Interviewer: This site sets charged side chains, lysine and glutamates among them, beside an exposed tyrosine and a stretch of small residues. How does a binder cover the nonpolar surface while accommodating the charges? The target is a DUF302 domain-containing protein from Chromatiaceae, and the binder is a 66-residue minibinder.

The target sequence is: MRFRSLLIGAFAALTSATQAGGYAVYQSDSSFVDVMDGLKLAIEERGMYINNVMHIGEMLERTGKDLGMNEPIYTQANSIEFCSAVLSRKMAAENPEWIINCPFVVAVYTLPDRSDITYVVHHAIPPDQIENSAVMKEVAEMLRGVAESAVSW

The starting binder is: QRRRRAELLAKATKIIDALIDNKKAFNPGTEITDEHLEGFRRILRRYGFDDEAEIDEIIAEILARQ

Predicted starting complex, target first:
Amino acid sequence: MRFRSLLIGAFAALTSATQAGGYAVYQSDSSFVDVMDGLKLAIEERGMYINNVMHIGEMLERTGKDLGMNEPIYTQANSIEFCSAVLSRKMAAENPEWIINCPFVVAVYTLPDRSDITYVVHHAIPPDQIENSAVMKEVAEMLRGVAESAVSW
Amino acid sequence: QRRRRAELLAKATKIIDALIDNKKAFNPGTEITDEHLEGFRRILRRYGFDDEAEIDEIIAEILARQ
Repeated sequence: MRFRSLLIGAFAALTSATQAGGYAVYQSDSSFVDVMDGLKLAIEERGMYINNVMHIGEMLERTGKDLGMNEPIYTQANSIEFCSAVLSRKMAAENPEWIINCPFVVAVYTLPDRSDITYVVHHAIPPDQIENSAVMKEVAEMLRGVAESAVSW
Repeated sequence: QRRRRAELLAKATKIIDALIDNKKAFNPGTEITDEHLEGFRRILRRYGFDDEAEIDEIIAEILARQ
């Protein structure tokens, strides 16, 4: 019954992350507030410290009025900066240039023309780093994990 | 079950300890903020604690032994 084994493989393909241009995008039917809360929980549940929540949508709206750039971009948009002392040490010990990955950033946004969808986005870890570094594979899996948890609510 | 509840508390406590350790690592000498406390509450609720007075007692005990 090979047909049923292929069905199980097809379910694995339903984890929808879009990766293009060095980032990954996830979608949720949940509200912006619920996705933000889910993202915070997913980060905190891994023991990671939230450094800052940046209110990007409010900043763009406020500065757009001042600059005469009034075309709407986001309905809501925040980003979360977060860190792990353990991952930071592991990255730095392997390659000092990888300090650039601290802090990690994941953003959440909604669009004026798609009020039914909340998006989550983060930078993609380069595939060669994933293949050649156990720590960067761990970082890539963590970023996917927190984003997938945030959109599963 | 009493045993399962103790196991969930231990798991949540380990995570909250890790949050405090990372906070100390990145911002030494600063106070625990209301946003930090809300993060600890999110963790305890995630692990099945739904009484906010009990949650606040657990958090106070964790902070006292820091």

Designer: In the starting model, the binder's first helix runs past the target's Glu45, Gly47 and Tyr49 to the region around Ala85. Its second helix faces Tyr49 and the target helix bearing Lys40, Leu41, Glu44 and Glu45. All structures here are computed, and each change in binding is a model's assessment of the predicted interface, not a measurement.

Interviewer: Each variant is built on the current lead and compared with it. What happens with leucine in place of the binder's His36, on the second helix?

Designer: Predicted binding is improved, so this becomes the current lead. Both side chains rest against the target's Tyr49. Leucine may offer that ring a better nonpolar partner, with no polar nitrogens to strip of water.

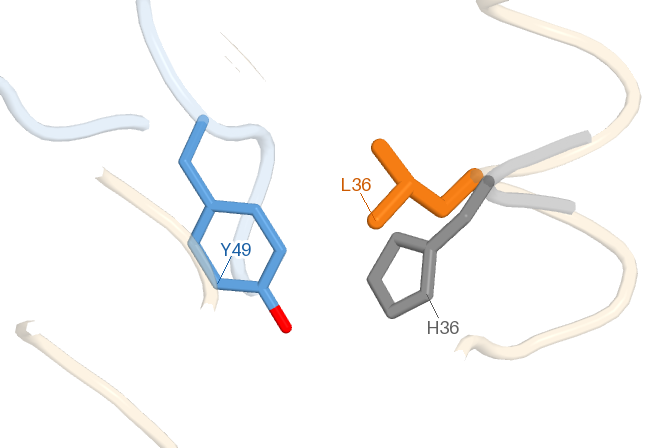
Leucine in place of His36 beside target Tyr49, with the old side chain gray, the new one orange and the target blue. Dashes in these pictures mark polar contacts in a single prediction; only those that persist from model to model count as bonds in the text.

Interviewer: What about arginine in place of both Leu19, on the first helix, and Glu35, on the second?

Designer: Predicted affinity falls sharply, and the model cannot place the binder reliably. In the lead, Leu19 lies against the target's Glu44, Gly47 and Met48, while Glu35 forms a salt bridge with target Lys40, though it also sits near Glu44. Crowding at 19 or repulsion from Lys40 could be responsible.

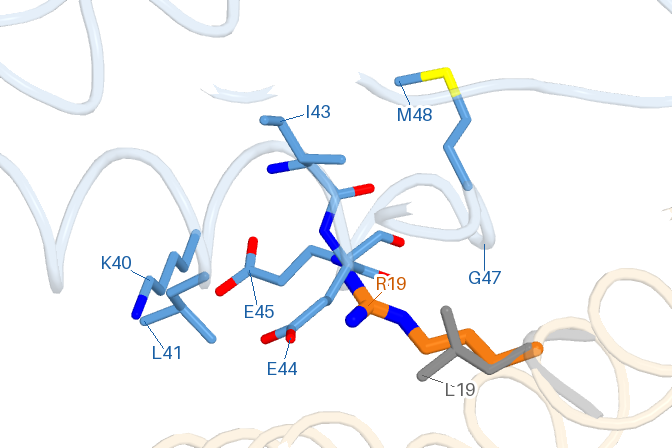
Arginine in place of Leu19, overlaid on the earlier design's pose, near target Glu44, Gly47 and Met48.

Interviewer: And asparagine in place of Ile43, on the second helix?

Designer: The calculation disfavors it. Isoleucine leans on the target's Glu44 and Glu45. Asparagine trades that for a hydrogen bond to Glu44, and binder Leu19 loses touch with target Met48. Glutamate has a hydrocarbon stem beneath its charge, and covering it may be worth more than a bond that water could supply.

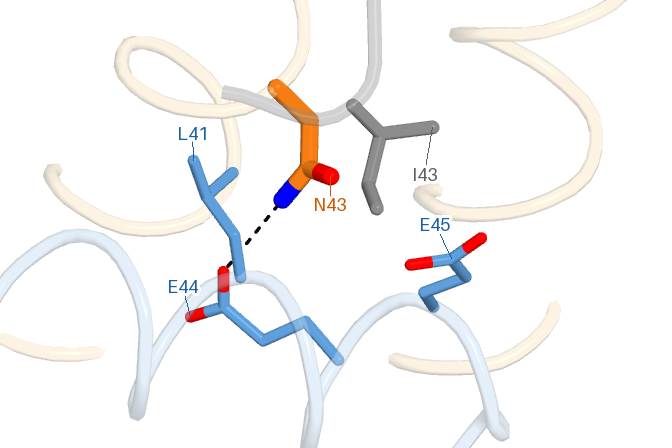
Asparagine in place of Ile43, with target Leu41, Glu44 and Glu45.

Interviewer: Suppose we have glutamate in place of Lys23, on the first helix, and tryptophan in place of Arg46, on the second.

Designer: That is predicted to be strongly deleterious, and the docking becomes uncertain. Lys23 had lain against target Tyr49, while Arg46 touched target Leu41 and paired with Glu45. One swap reverses a charge and the other removes a salt-bridge partner, but their effects cannot be separated.

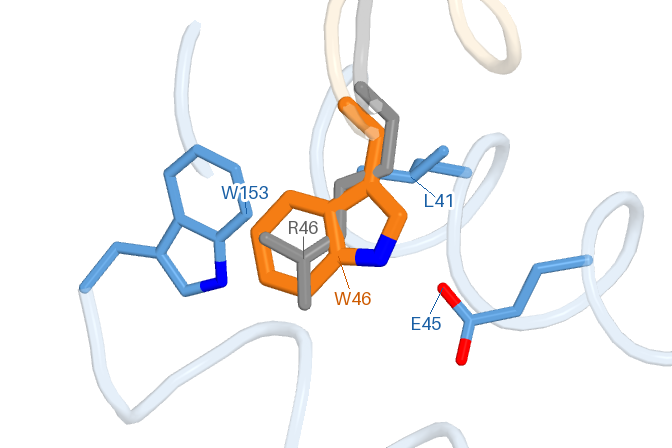
Tryptophan in place of Arg46, with target Leu41, Glu45 and Trp153.

Interviewer: How about alanine in place of Leu19, with arginine in place of Leu36?

Designer: Predicted binding is reduced. Ala19 makes a backbone hydrogen bond with target Gly47 but gives up leucine's side-chain contacts. Arg36 keeps target Tyr49 and reaches Ile50, and some close approaches between like charges disappear. Lost nonpolar cover may outweigh those gains, with either swap contributing.

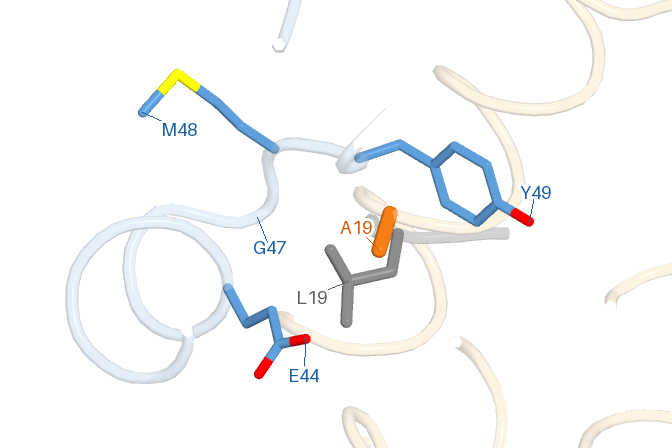
Alanine in place of Leu19, near target Glu44, Gly47, Met48 and Tyr49.

Interviewer: What does arginine in place of Leu37, on the second helix, do?

Designer: It is predicted to be roughly neutral, and the lead keeps leucine. Neither side chain consistently reaches the target, which probably explains the tolerance. Binder Ile43 loses contact with target Glu45 at no evident cost.

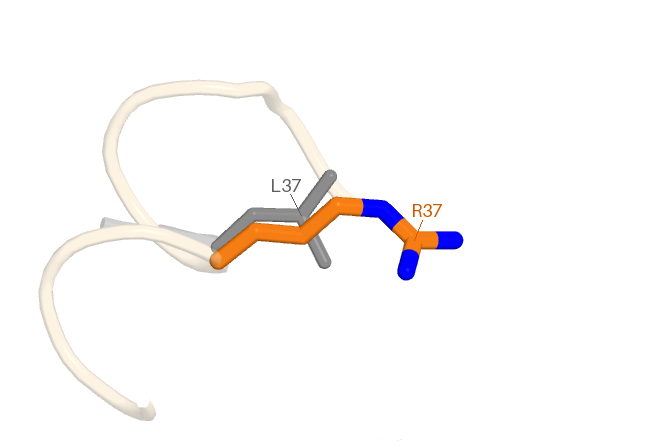
Arginine in place of Leu37, with no target residue near enough to draw.

Interviewer: And isoleucine in place of Leu19?

Designer: Predicted affinity rises sharply, making this the current lead, with Leu36 retained. Isoleucine keeps the contacts with target Glu44 and Gly47, lets go of Met48 and adds a backbone hydrogen bond to Gly47. Binder Ala18 now meets Gly47 too. Glycine has no side chain to hold a partner away, so branching nearer the backbone may let the helix settle more snugly there. The alanine variant also had that hydrogen bond, so the bond alone seems insufficient.

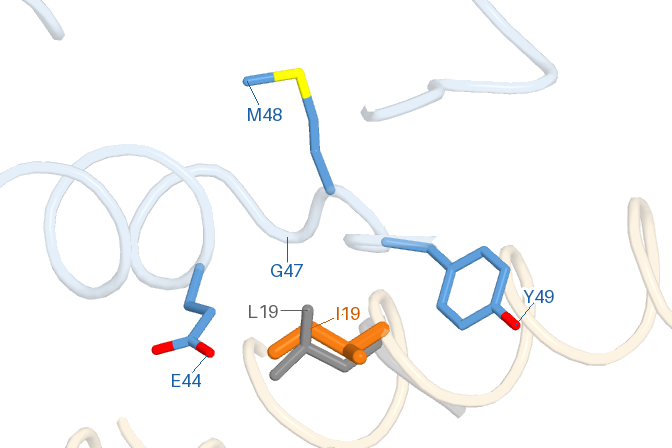
Isoleucine in place of Leu19, with target Glu44, Gly47, Met48 and Tyr49.

Interviewer: On the second helix, what about valine in place of Arg42?

Designer: Predicted affinity falls. Arginine lies along target Lys40, close to its like charge, but forms a salt bridge with Glu44. Valine touches only target Leu41, and binder Ile43 loses Glu45. The salt bridge and the long side chain apparently more than repay the repulsion.

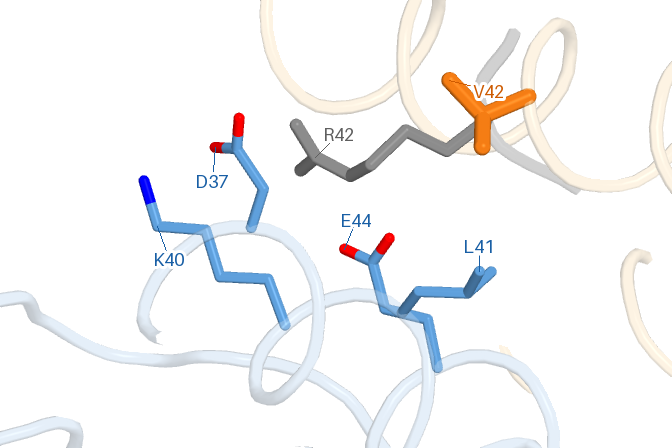
Valine in place of Arg42, with target Asp37, Lys40, Leu41 and Glu44.

Interviewer: What of arginine in place of Ile19, as a single swap?

Designer: The calculation strongly disfavors it. Arginine retains isoleucine's contacts and adds a salt bridge to target Glu44 and a hydrogen bond to the Met48 backbone, while binder Arg42 stops lying against target Lys40. Those contacts do not explain so large a drop. Confining a flexible, charged side chain may cost more than its new bonds return.

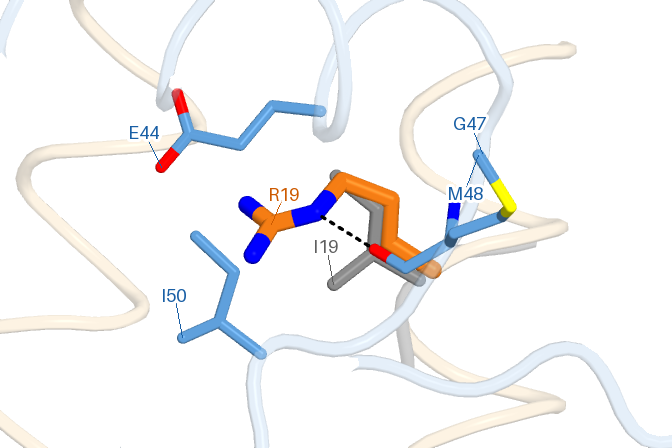
Arginine in place of Ile19, with target Glu44, Gly47, Met48 and Ile50.

Interviewer: Further along the first helix, how does aspartate in place of Phe26 fare?

Designer: Predicted binding is greatly reduced, with no dependable arrangement of the complex. In the lead, the phenyl ring nestles among the target's Tyr49, Cys83, Ser84, Ala85 and Cys102. A short, charged side chain would probably leave that largely nonpolar patch uncovered and be costly to bury.

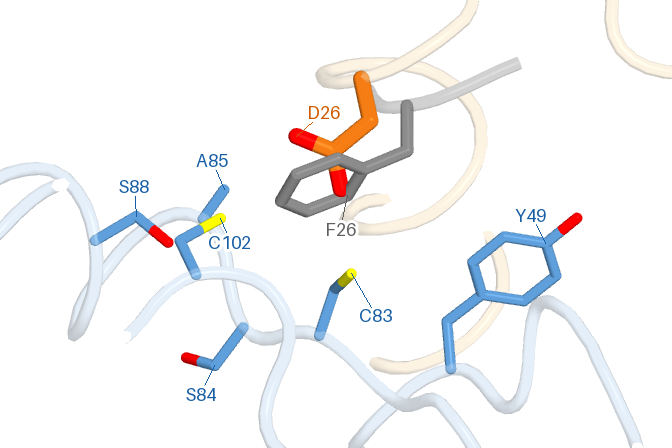
Aspartate in place of Phe26, overlaid on the earlier design's pose, near target Tyr49, Cys83, Ala85 and Cys102.

Interviewer: And leucine in place of Ala25, together with methionine in place of Phe26?

Designer: The pair is predicted to be deleterious. Leu25 sits against target Ala85, which alanine only grazed. Met26 keeps target Cys83 and Ala85 but loses Tyr49, Ser84 and Cys102. A flexible chain may cover this patch less well than a flat ring, though neither swap is isolated here.

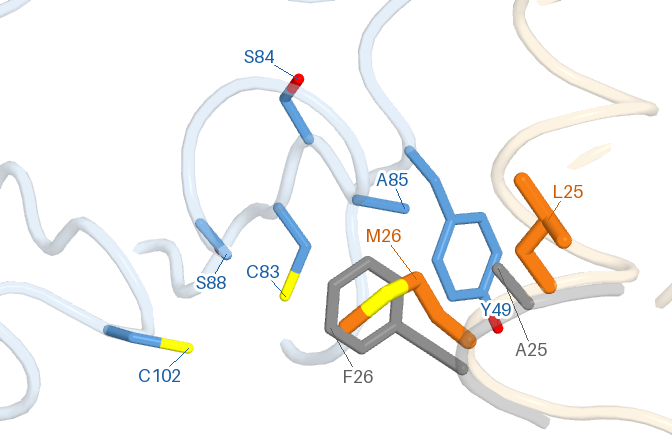
Methionine in place of Phe26 and leucine in place of Ala25, near target Tyr49, Cys83, Ser84 and Ala85.

Interviewer: What about glutamine in place of Ile19, with valine in place of Arg46?

Designer: Predicted affinity drops steeply. Gln19 keeps the same contacts with target Glu44 and Gly47, backbone bond included, but brings a polar amide. Val46 still touches target Leu41 but loses Glu45 and the salt bridge. Either change could account for the loss.

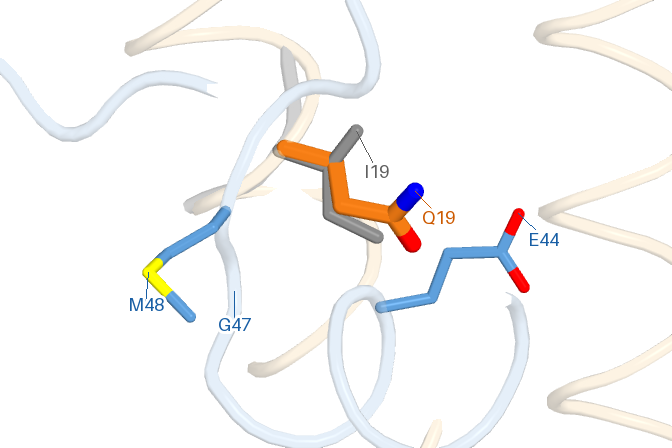
Glutamine in place of Ile19, with target Glu44, Gly47 and Met48.

Interviewer: How does histidine in place of Phe26 compare?

Designer: It is heavily disfavored by the calculation. Histidine keeps target Tyr49 and Cys83 and forms a hydrogen bond with Asn51, but leaves Ser84, Ala85 and Cys102. The smaller, more polar ring seems to give up more in coverage than it gains in bonding.

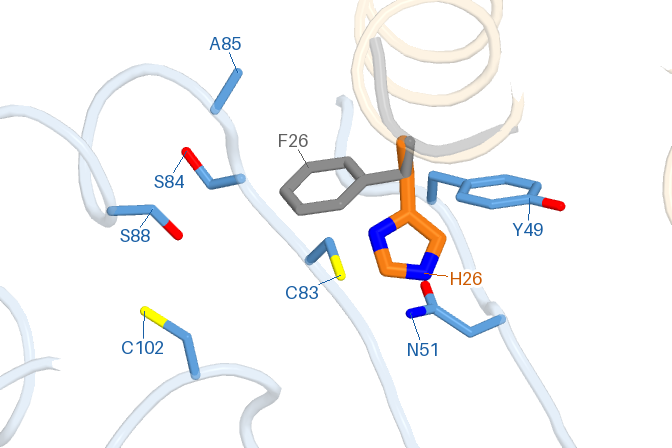
Histidine in place of Phe26, with target Tyr49, Asn51, Cys83 and Ala85.

Interviewer: And leucine in place of Phe26?

Designer: Predicted binding is again greatly reduced, and the binder's position is unresolved, so there are no new contacts to trust. Leucine is nonpolar, which suggests that hydrophobicity alone cannot replace the ring's broad, flat fit between target Tyr49 and Ala85.

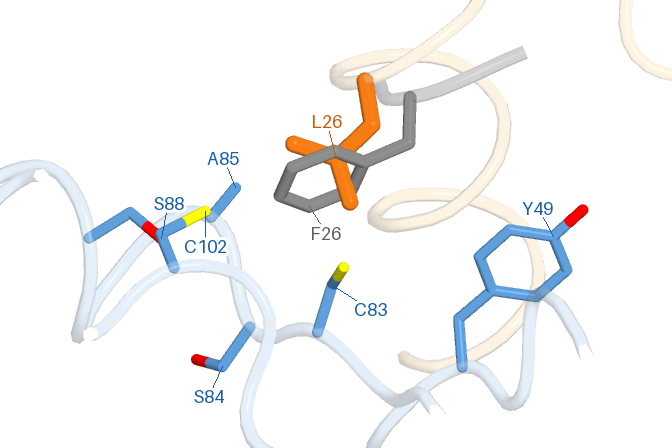
Leucine in place of Phe26, overlaid on the earlier design's pose, near target Tyr49, Cys83, Ala85 and Cys102.

Interviewer: Earlier in that helix, what about arginine in place of Ile15?

Designer: This swap lowers predicted affinity. Both residues lie against target Glu45. Arginine adds a hydrogen bond to its backbone, but no salt bridge, and binder Ile43 loses its Glu45 contact. A compact nonpolar side chain may simply fit better here.

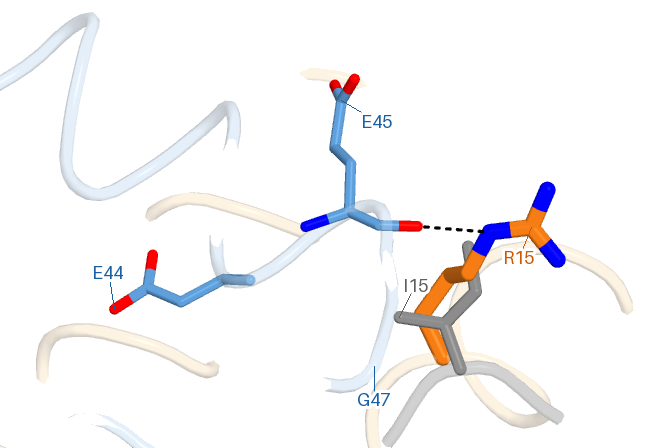
Arginine in place of Ile15, with target Glu44, Glu45 and Gly47.

Interviewer: What follows from tyrosine in place of Lys23?

Designer: Predicted binding is reduced. Tyrosine meets target Tyr49, as lysine did. Binder Ile19 gains contact with Tyr49, while binder Ala18 loses Gly47. The bulkier ring may nudge the helix out of position, though the contacts leave the cause unclear.

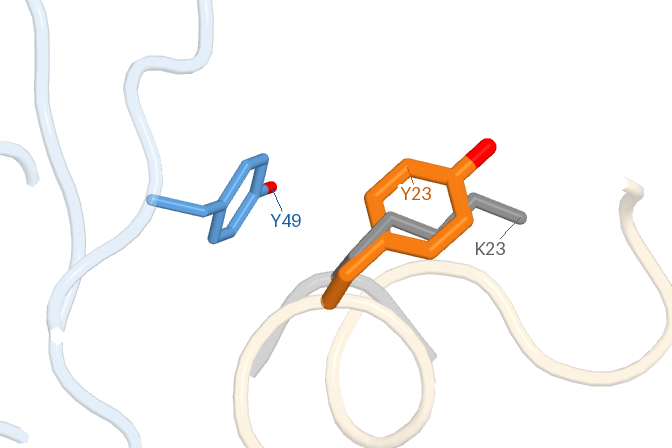
Tyrosine in place of Lys23, beside target Tyr49.

Interviewer: And alanine in place of Lys23, combined with histidine in place of Phe26?

Designer: The combination is predicted to be highly deleterious, and the model settles on no trustworthy complex. Both original side chains touched target Tyr49. Histidine alone already caused a large predicted loss, so this says little about alanine.

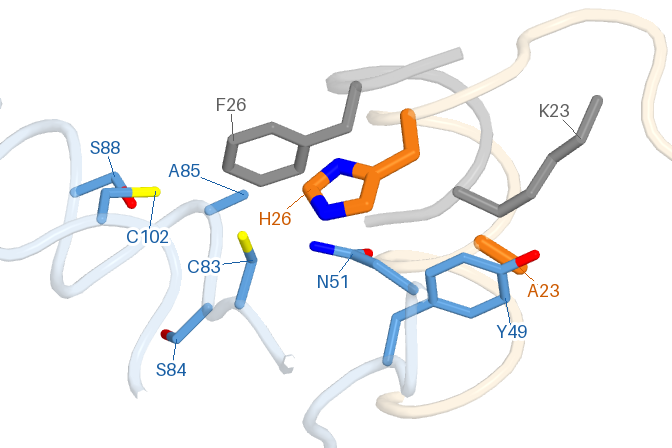
Histidine in place of Phe26 and alanine in place of Lys23, near target Tyr49, Asn51, Cys83 and Ala85.

Interviewer: What about serine in place of Gln1, at the binder's N-terminus, and valine in place of Ile43?

Designer: The calculation favors this variant, and both swaps enter the current lead. Neither residue at position 1 makes lasting contact with the target. Val43 keeps target Glu44 and releases Glu45 and, unlike asparagine, stays nonpolar. The contacts do not explain the gain, and neither swap can be credited alone.

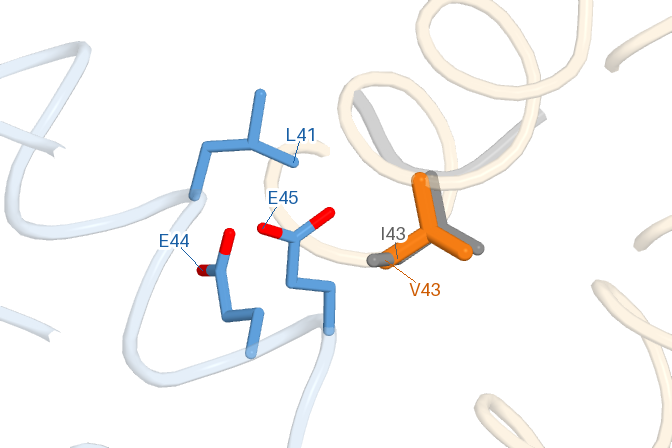
Valine in place of Ile43, with target Leu41, Glu44 and Glu45.

Interviewer: Which design comes out best overall?

Designer: That last variant, whose predicted binding is greatly improved over the start, with a confidently modelled interface. It carries Ser1, Ile19, Leu36 and Val43.

Its sequence is: SRRRRAELLAKATKIIDAIIDNKKAFNPGTEITDELLEGFRRVLRRYGFDDEAEIDEIIAEILARQ

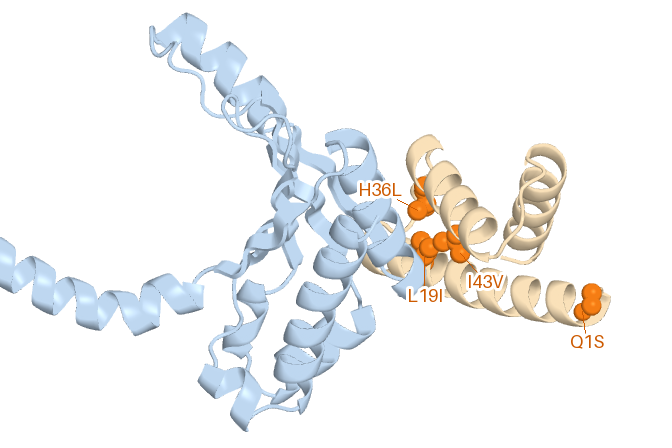
The final complex, with the target pale blue, the binder pale orange and side chains that differ from the start as orange spheres.

Interviewer: So what does this target want from a binder?

Designer: The predictions favor a well-fitted nonpolar center with charged partners alongside. On the binder's first helix, that means phenylalanine at 26, spanning target Tyr49, Cys83, Ser84 and Ala85, and isoleucine at 19, against target Glu44 and Gly47. Target Tyr49 is best flanked by the binder's Leu36 and Lys23, and the target's glutamates by compact nonpolar residues, the binder's Ile15 and Val43.

The predictions also favor keeping binder Arg42 paired with target Glu44, and probably Arg46 with Glu45, although Arg46 changes only in double swaps. Binder Asn22 and Asn27 supply hydrogen bonds in the model, but no variant tests them.

What to avoid, on these predictions, is replacing the phenyl ring at 26, putting tyrosine at 23, or trading nonpolar fit at 15, 19 or 43 for a polar side chain, even one that makes a new hydrogen bond or salt bridge.